How can a binder grip a surface that mixes oily side chains, exposed backbone and charge? This site, on an archaeal reverse transcriptase domain-containing protein, presents all three to a nanobody: its helices carry methionines and basic residues, and its loops offer backbone hydrogen bonds. Every structure and binding effect described here is computed, not measured.

Target: MIAVDTKSAYDCIEADMRAIVGDMAPAMLRKRLRDVHADVANLTREDLEKIVVLLRDRTFPSILGADGAQAKAVQYLAWIGDGP

Starting nanobody: QWQLVESGGGLVQAGGSLRLSCTASGFTFSPDLVGWYRQTAGNEREWVATIIINGFTNYADSVKGRFTISRDNAKNTVYLQMNSLKPEDTAVYYCTAEFFLEPEDDEEYWGQGTPVTVSS

Backbone model:
Amino acid sequence: MIAVDTKSAYDCIEADMRAIVGDMAPAMLRKRLRDVHADVANLTREDLEKIVVLLRDRTFPSILGADGAQAKAVQYLAWIGDGP
Amino acid sequence: QWQLVESGGGLVQAGGSLRLSCTASGFTFSPDLVGWYRQTAGNEREWVATIIINGFTNYADSVKGRFTISRDNAKNTVYLQMNSLKPEDTAVYYCTAEFFLEPEDDEEYWGQGTPVTVSS
């Protein structure tokens, strides 16, 4: 999947996380939004990429292990696509 | 004010069992996520198992089928039941806690560790 804009990519990421951890997914993402000082309404591509790196490094290793965390990061960065 | 305390480590023969405990105190809420990691000398910490407050559990491939993580909310304690232990399970075992639902708590918390030695 390649999302058409940053908000669509965020929504796809949340949906995928929800399939893994259920209703905890929004809370896990809100924590990473706070880390980058962003909100969903004005989320930039750069901030979403930082969030994916934080998910890889801080959120997913204790859920999926190191290999699973890396695989999800690759998947989510591909959904965000190339920037300008 | 907060504290994570691991217990239950020790020396056990290969094929034996141990149950590790991780008790959380000084927190207003139960942790949203509790994980177990282990570390051998000269190596990085290795993820072992996780339990999330919603009931999700997962395990590293190396322990799957032998280890079981569980929670007793009344005691604010998470257990790691380790069966069919092998010498390669020898390590210091650490529990970790994380709170996602508290917007003011962005920290990952670690215990001091409990050593486990599995002899052949």

Numbering is sequential along each chain, not by an antibody scheme, and residues are the binder's unless assigned to the target. Each step is compared with the reference, the best design so far.

Leu33 in CDR1 rests against target Ile63. Is the interaction likely to be reinforced by Leu33 to Val? No, it is predicted to stay much as it is. Valine only grazes target Ser62, but Thr50 now meets target Ile63, which may compensate.

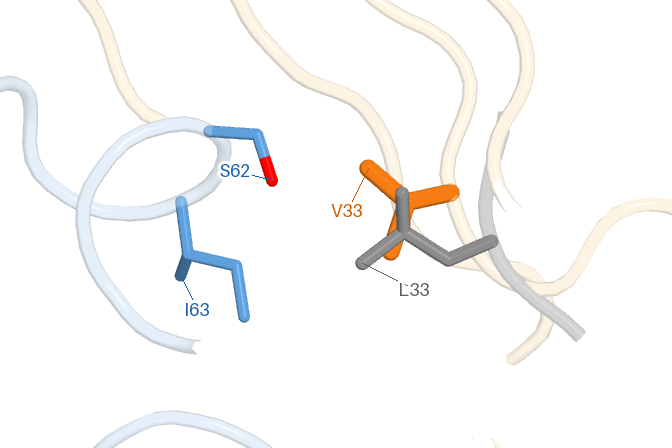
Leu33 to Val beside target Ser62 and Ile63, with the old side chain gray, the new one orange and target residues blue. Only one of the repeated predictions is pictured each time, with dashes for its possible hydrogen bonds; the description keeps to bonds found in a majority of the models.

Asn54 in CDR2 hydrogen-bonds to the backbone of target Val21 and touches target Met24. True or false: Asn54 to Ser would boost predicted affinity. False; predicted affinity goes down. Serine just brushes target Val21, and is probably too short to keep either contact.

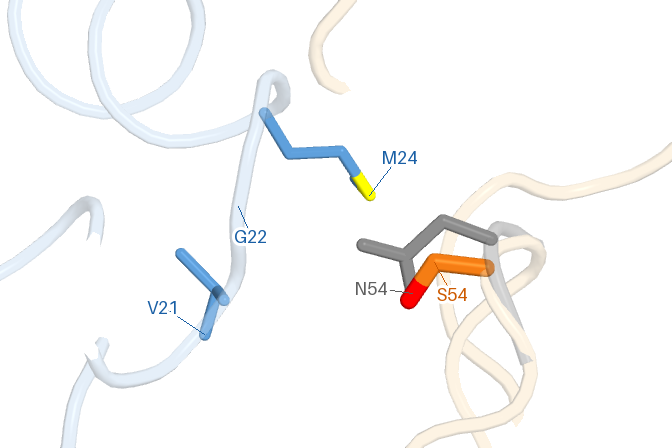
Asn54 to Ser, with target Val21, Gly22 and Met24.

Thr50 in CDR2 sits against target Ser62 and hydrogen-bonds to its backbone. Should Thr50 to Leu be considered a predicted gain of binding? No, the computed loss is large. Leucine reaches target Ile63, but it is bulkier and lacks a hydroxyl for the bond, apparently a poor trade.

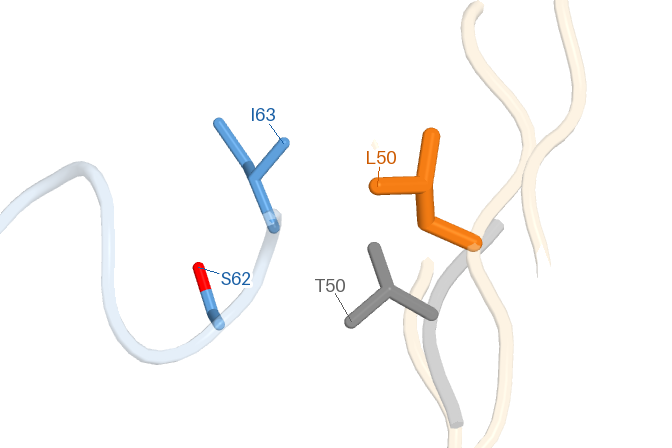
Thr50 to Leu, with target Ser62 and Ile63.

Is a polar replacement for that partner of target Ser62, Thr50 to Glu, likely to reinforce the interaction? No, it is predicted to undermine it severely. No reliable bound arrangement emerges, so the contacts are unknown; a long, charged side chain may be hard to bury here.

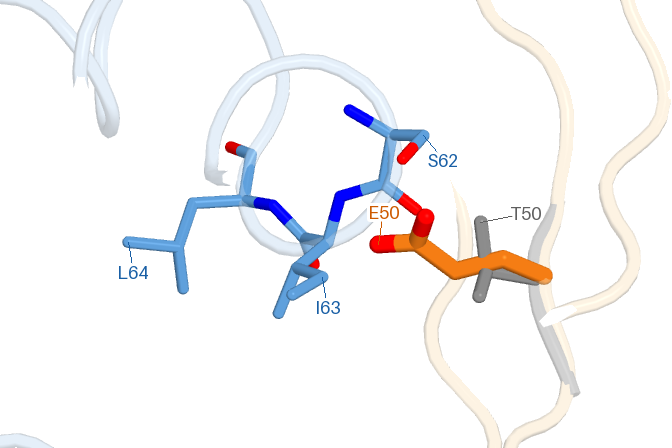
Thr50 to Glu laid onto the reference pose, with target Ser62, Ile63 and Leu64.

Asp32 in CDR1 and Asn54 both touch target Met24, and Asn54 bonds to target Val21. True or false: Asp32 to Gly with Asn54 to Ser would raise modelled affinity. False; modelled affinity falls. Glycine hardly reaches target Met24, or serine target Val21. The serine change, harmful alone, could account for this.

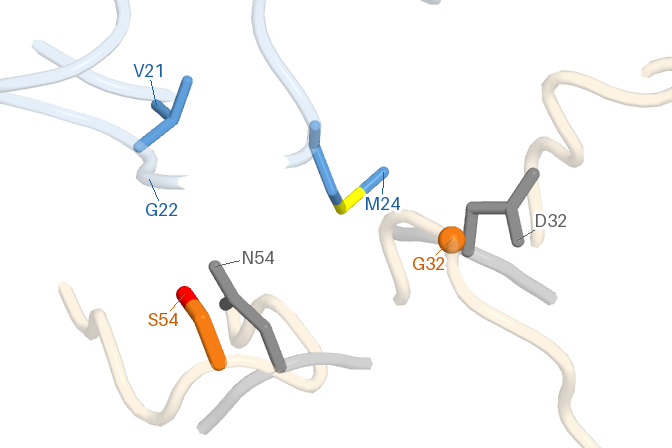
Asp32 to Gly and Asn54 to Ser, with target Val21, Gly22 and Met24.

Glu108 in CDR3 has no lasting target contact, while Thr50 bonds to target Ser62. Should Thr50 to Leu with Glu108 to Asn count as a gain? No, the pair loses much predicted binding. Leucine lies against target Ser62 and Ile63, Asn108 skims target Arg58, and Asp32 leaves target Met24. Leucine is the likely cause.

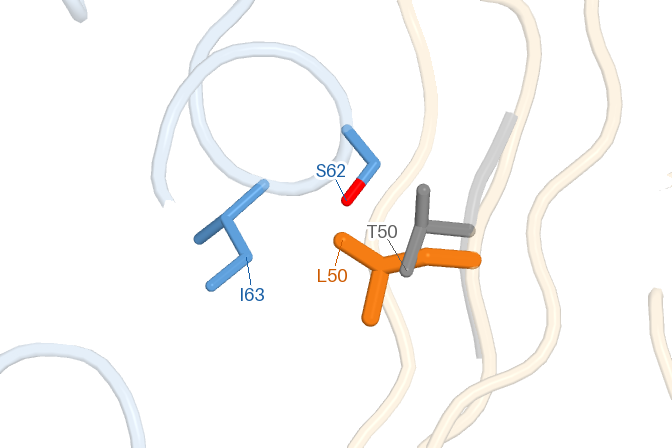
Thr50 to Leu, with target Ser62 and Ile63.

Asn58 in CDR2 hydrogen-bonds to the backbone of target Ile63. Is Asn58 to Trp likely to reinforce the interaction? Yes, it is predicted to, and this becomes the reference. Tryptophan gives up the bond but covers target Val21 and Ile63, while Ile52 gains target Met28. The broad ring probably buries more oily surface.

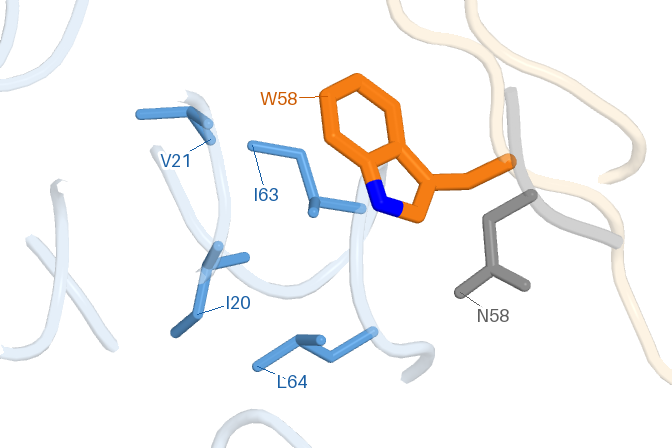
Asn58 to Trp, with target Ile20, Val21, Ile63 and Leu64.

In CDR3, Glu102 has no regular partner and Glu108 now grazes target Arg58. True or false: Glu102 to Tyr with Glu108 to Trp would boost computed affinity. False; computed affinity stays about level. Tyrosine finds no partner and tryptophan only grazes the same arginine, so neither ring seems to bury much.

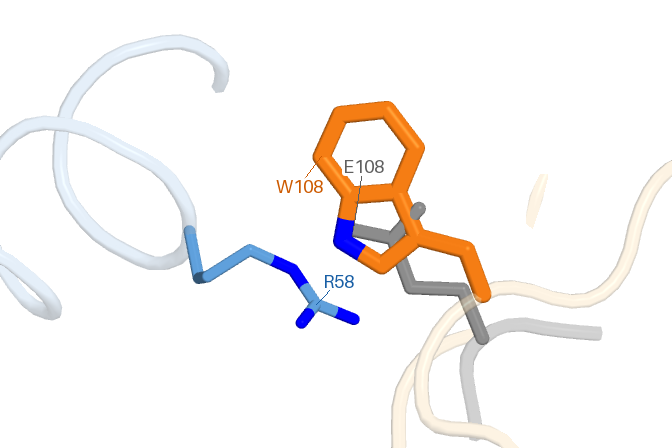
Glu108 to Trp, with target Arg58.

Asp32 lies against target Met24. Should Asp32 to Ile be considered a gain? No, it loses predicted binding. Despite its oily character, isoleucine makes only glancing contact with that methionine. A salt bridge from Glu98 to target Arg32 also disappears, which may contribute.

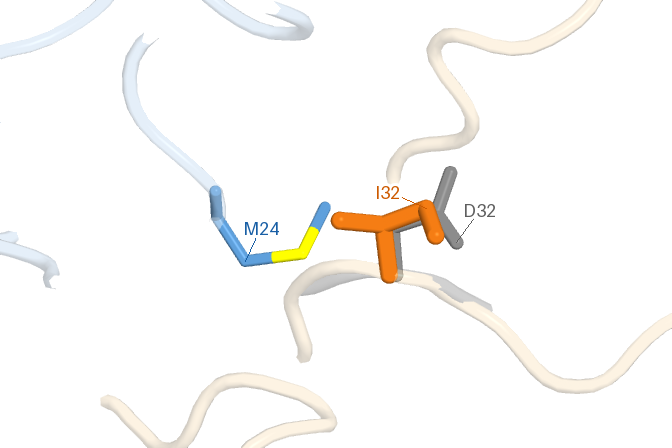
Asp32 to Ile, with target Met24.

Val34 in CDR1 makes no consistent contact, whereas Ile52 in CDR2 touches target Val21, Met24 and Met28. Are Val34 to Ile and Ile52 to Ala together likely to reinforce the interaction? Yes, the prediction improves, and both enter the reference. Ile34 still lacks a partner and Ala52 keeps only target Met24. Trp58 gains a hydrogen bond to the backbone of target Ile20, and Glu98 trades its bridge to target Arg32 for a hydrogen bond to target Ser62. Less bulk may let neighbours settle, but neither change is tested alone.

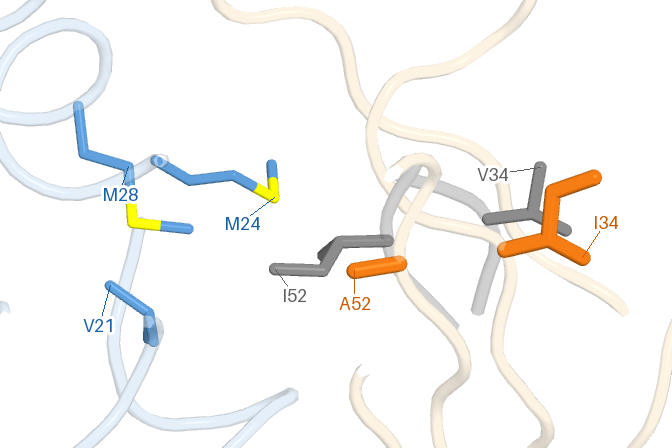
Val34 to Ile and Ile52 to Ala, with target Val21, Met24 and Met28.

Thr50 still bonds to target Ser62, and Asp105 in CDR3 has no stable contact. True or false: Thr50 to Leu with Asp105 to Ser would lift predicted affinity. False; predicted affinity drops steeply. Ser105 stays unengaged, while leucine touches target Ser62 without bonding and Glu98 loses its bond there too, plausibly explaining the drop.

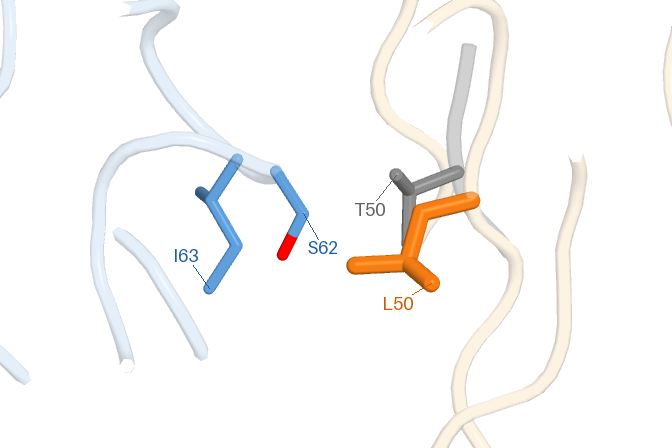
Thr50 to Leu, with target Ser62 and Ile63.

Trp58 covers target Val21 and Ile63 and bonds to target Ile20. Should the reversal, Trp58 to Asn, count as a gain? No, modelled binding weakens. Asparagine keeps the backbone bond and touches target Ile63 but misses target Val21, suggesting that the ring's value lies in its coverage.

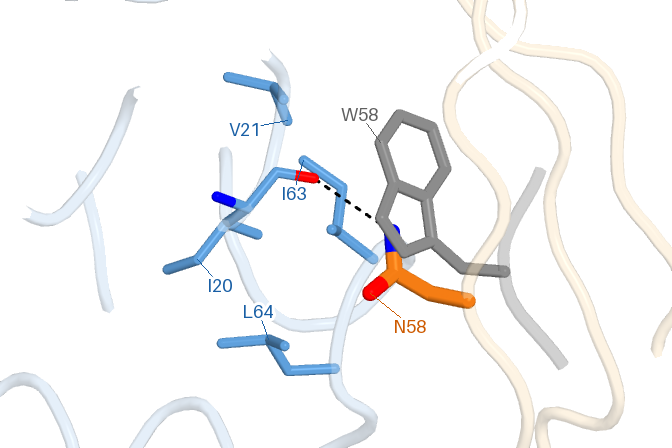
Trp58 to Asn, with target Ile20, Val21, Ile63 and Leu64.

Glu98 in CDR3 hydrogen-bonds to target Ser62. Is Glu98 to Asp likely to reinforce the interaction? No, little difference is expected. The shorter acid instead forms a salt bridge with target Lys31, which also bonds to the backbone of Phe99. These gains may offset the loss of Asn54's bond to target Val21 and Leu101's contact with target Ala27.

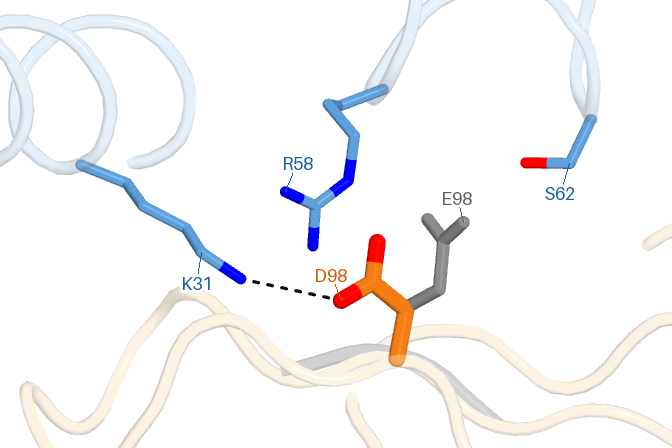
Glu98 to Asp, with target Lys31, Arg58 and Ser62.

Phe99 in CDR3 only brushes target Lys31. True or false: Phe99 to Met would boost predicted affinity. False; the prediction holds roughly level. Methionine has no lasting contact and Phe100 slips off target Lys31, so these contacts probably contribute little.

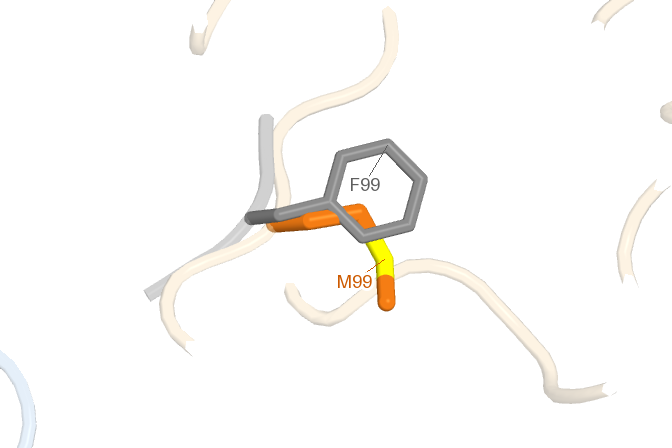
Phe99 to Met, with no target residue near enough to draw.

Phe56 in CDR2 rests on target Val21 and Gly22, while Glu108 has no regular partner. Should Phe56 to Thr with Glu108 to Asp be considered a gain? No, the computed effect is about neutral. Threonine loses contact and Asp108 skims target Arg58. The backbone of Phe99 bonds to target Lys31 as Asn54 loses its bond to target Val21. The contacts do not clearly explain why the ring is dispensable.

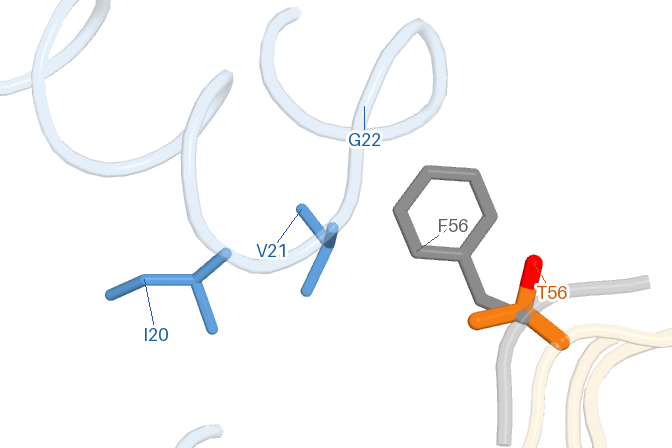
Phe56 to Thr, with target Ile20, Val21 and Gly22.

Leu33 now touches target Met28 and Ile63, and Trp58 engages target Ile20, Val21 and Ile63. Are Leu33 to Glu and Trp58 to Asp together likely to reinforce the interaction? No, they are predicted to undermine it badly, leaving no dependable pose. Acids facing an oily patch presumably shed water at a high cost, though the blame cannot be divided.

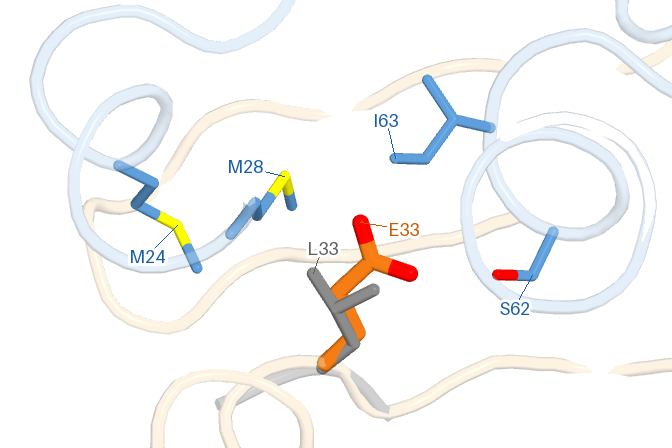
Leu33 to Glu laid onto the reference pose, with target Met24, Met28, Ser62 and Ile63.

Thr50 retains its backbone bond to target Ser62. True or false: Thr50 to Leu alone would boost this reference's computed affinity. False; computed affinity falls sharply. Leucine merely touches that serine, Trp58 and Glu98 lose their hydrogen bonds, and framework Trp47 leaves target Leu64. The disturbance seems to outweigh a new salt bridge from Asp106 to target Arg34.

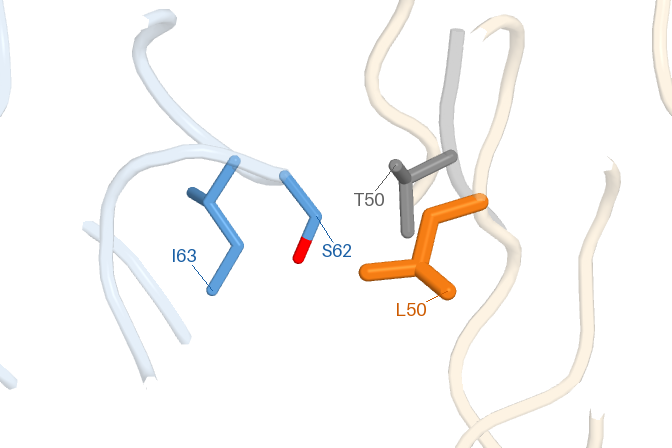
Thr50 to Leu, with target Ser62 and Ile63.

Pro103 in CDR3 has no persistent target contact in the reference. Should Pro103 to Asn be considered a gain? Yes, it gains predicted binding and is kept. Asparagine only grazes target Lys31 and Arg34, but Leu101 now meets target Met28 and bonds through its own backbone to target Arg34, while Phe100 leaves target Met24. Removing proline's constraint may let the loop settle better.

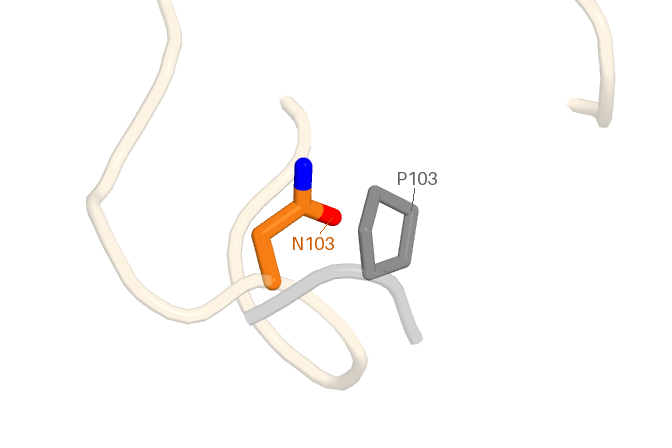
Pro103 to Asn, with no target residue near enough to draw.

The best design overall carries Val34 to Ile, Ile52 to Ala, Asn58 to Trp and Pro103 to Asn. It is predicted to bind far better than the start, with a confidently modelled interface.

Final nanobody: QWQLVESGGGLVQAGGSLRLSCTASGFTFSPDLIGWYRQTAGNEREWVATIAINGFTWYADSVKGRFTISRDNAKNTVYLQMNSLKPEDTAVYYCTAEFFLENEDDEEYWGQGTPVTVSS

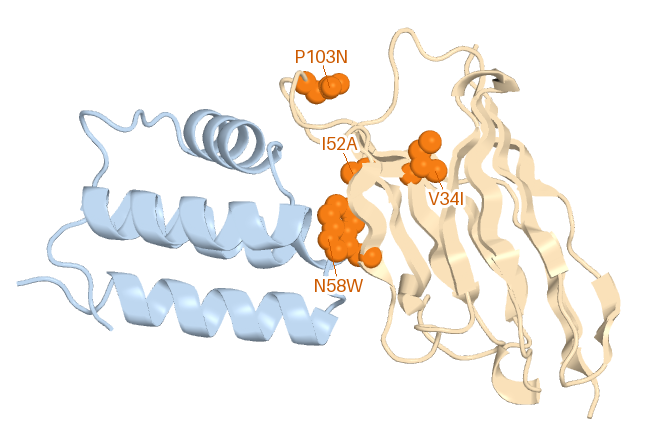
The final complex, with the target pale blue, the binder pale orange and side chains that differ from the start as orange spheres.

The predictions favor a binder that holds the target's loop from Ser62 to Gly65 with Trp47 and a small hydrogen-bonding Thr50, and covers target Val21 and Ile63 with a broad aromatic at 58. They favor a nonpolar residue at 33, Asn over Ser at 54, and Asp over Ile at 32. Small Ala52 is supported only in company with Ile34. In CDR3, they prefer Asn to Pro at 103, with Phe100 and Leu101 on target Met28 and acidic Asp106 facing target Lys31 and Arg32, though those three binder positions are never varied.

The changes tried at 56, 98, 99, 102 and 108 make little predicted difference. Above all, the predictions argue against leucine or glutamate at 50, and against paired acids at 33 and 58, facing the target's oily patch.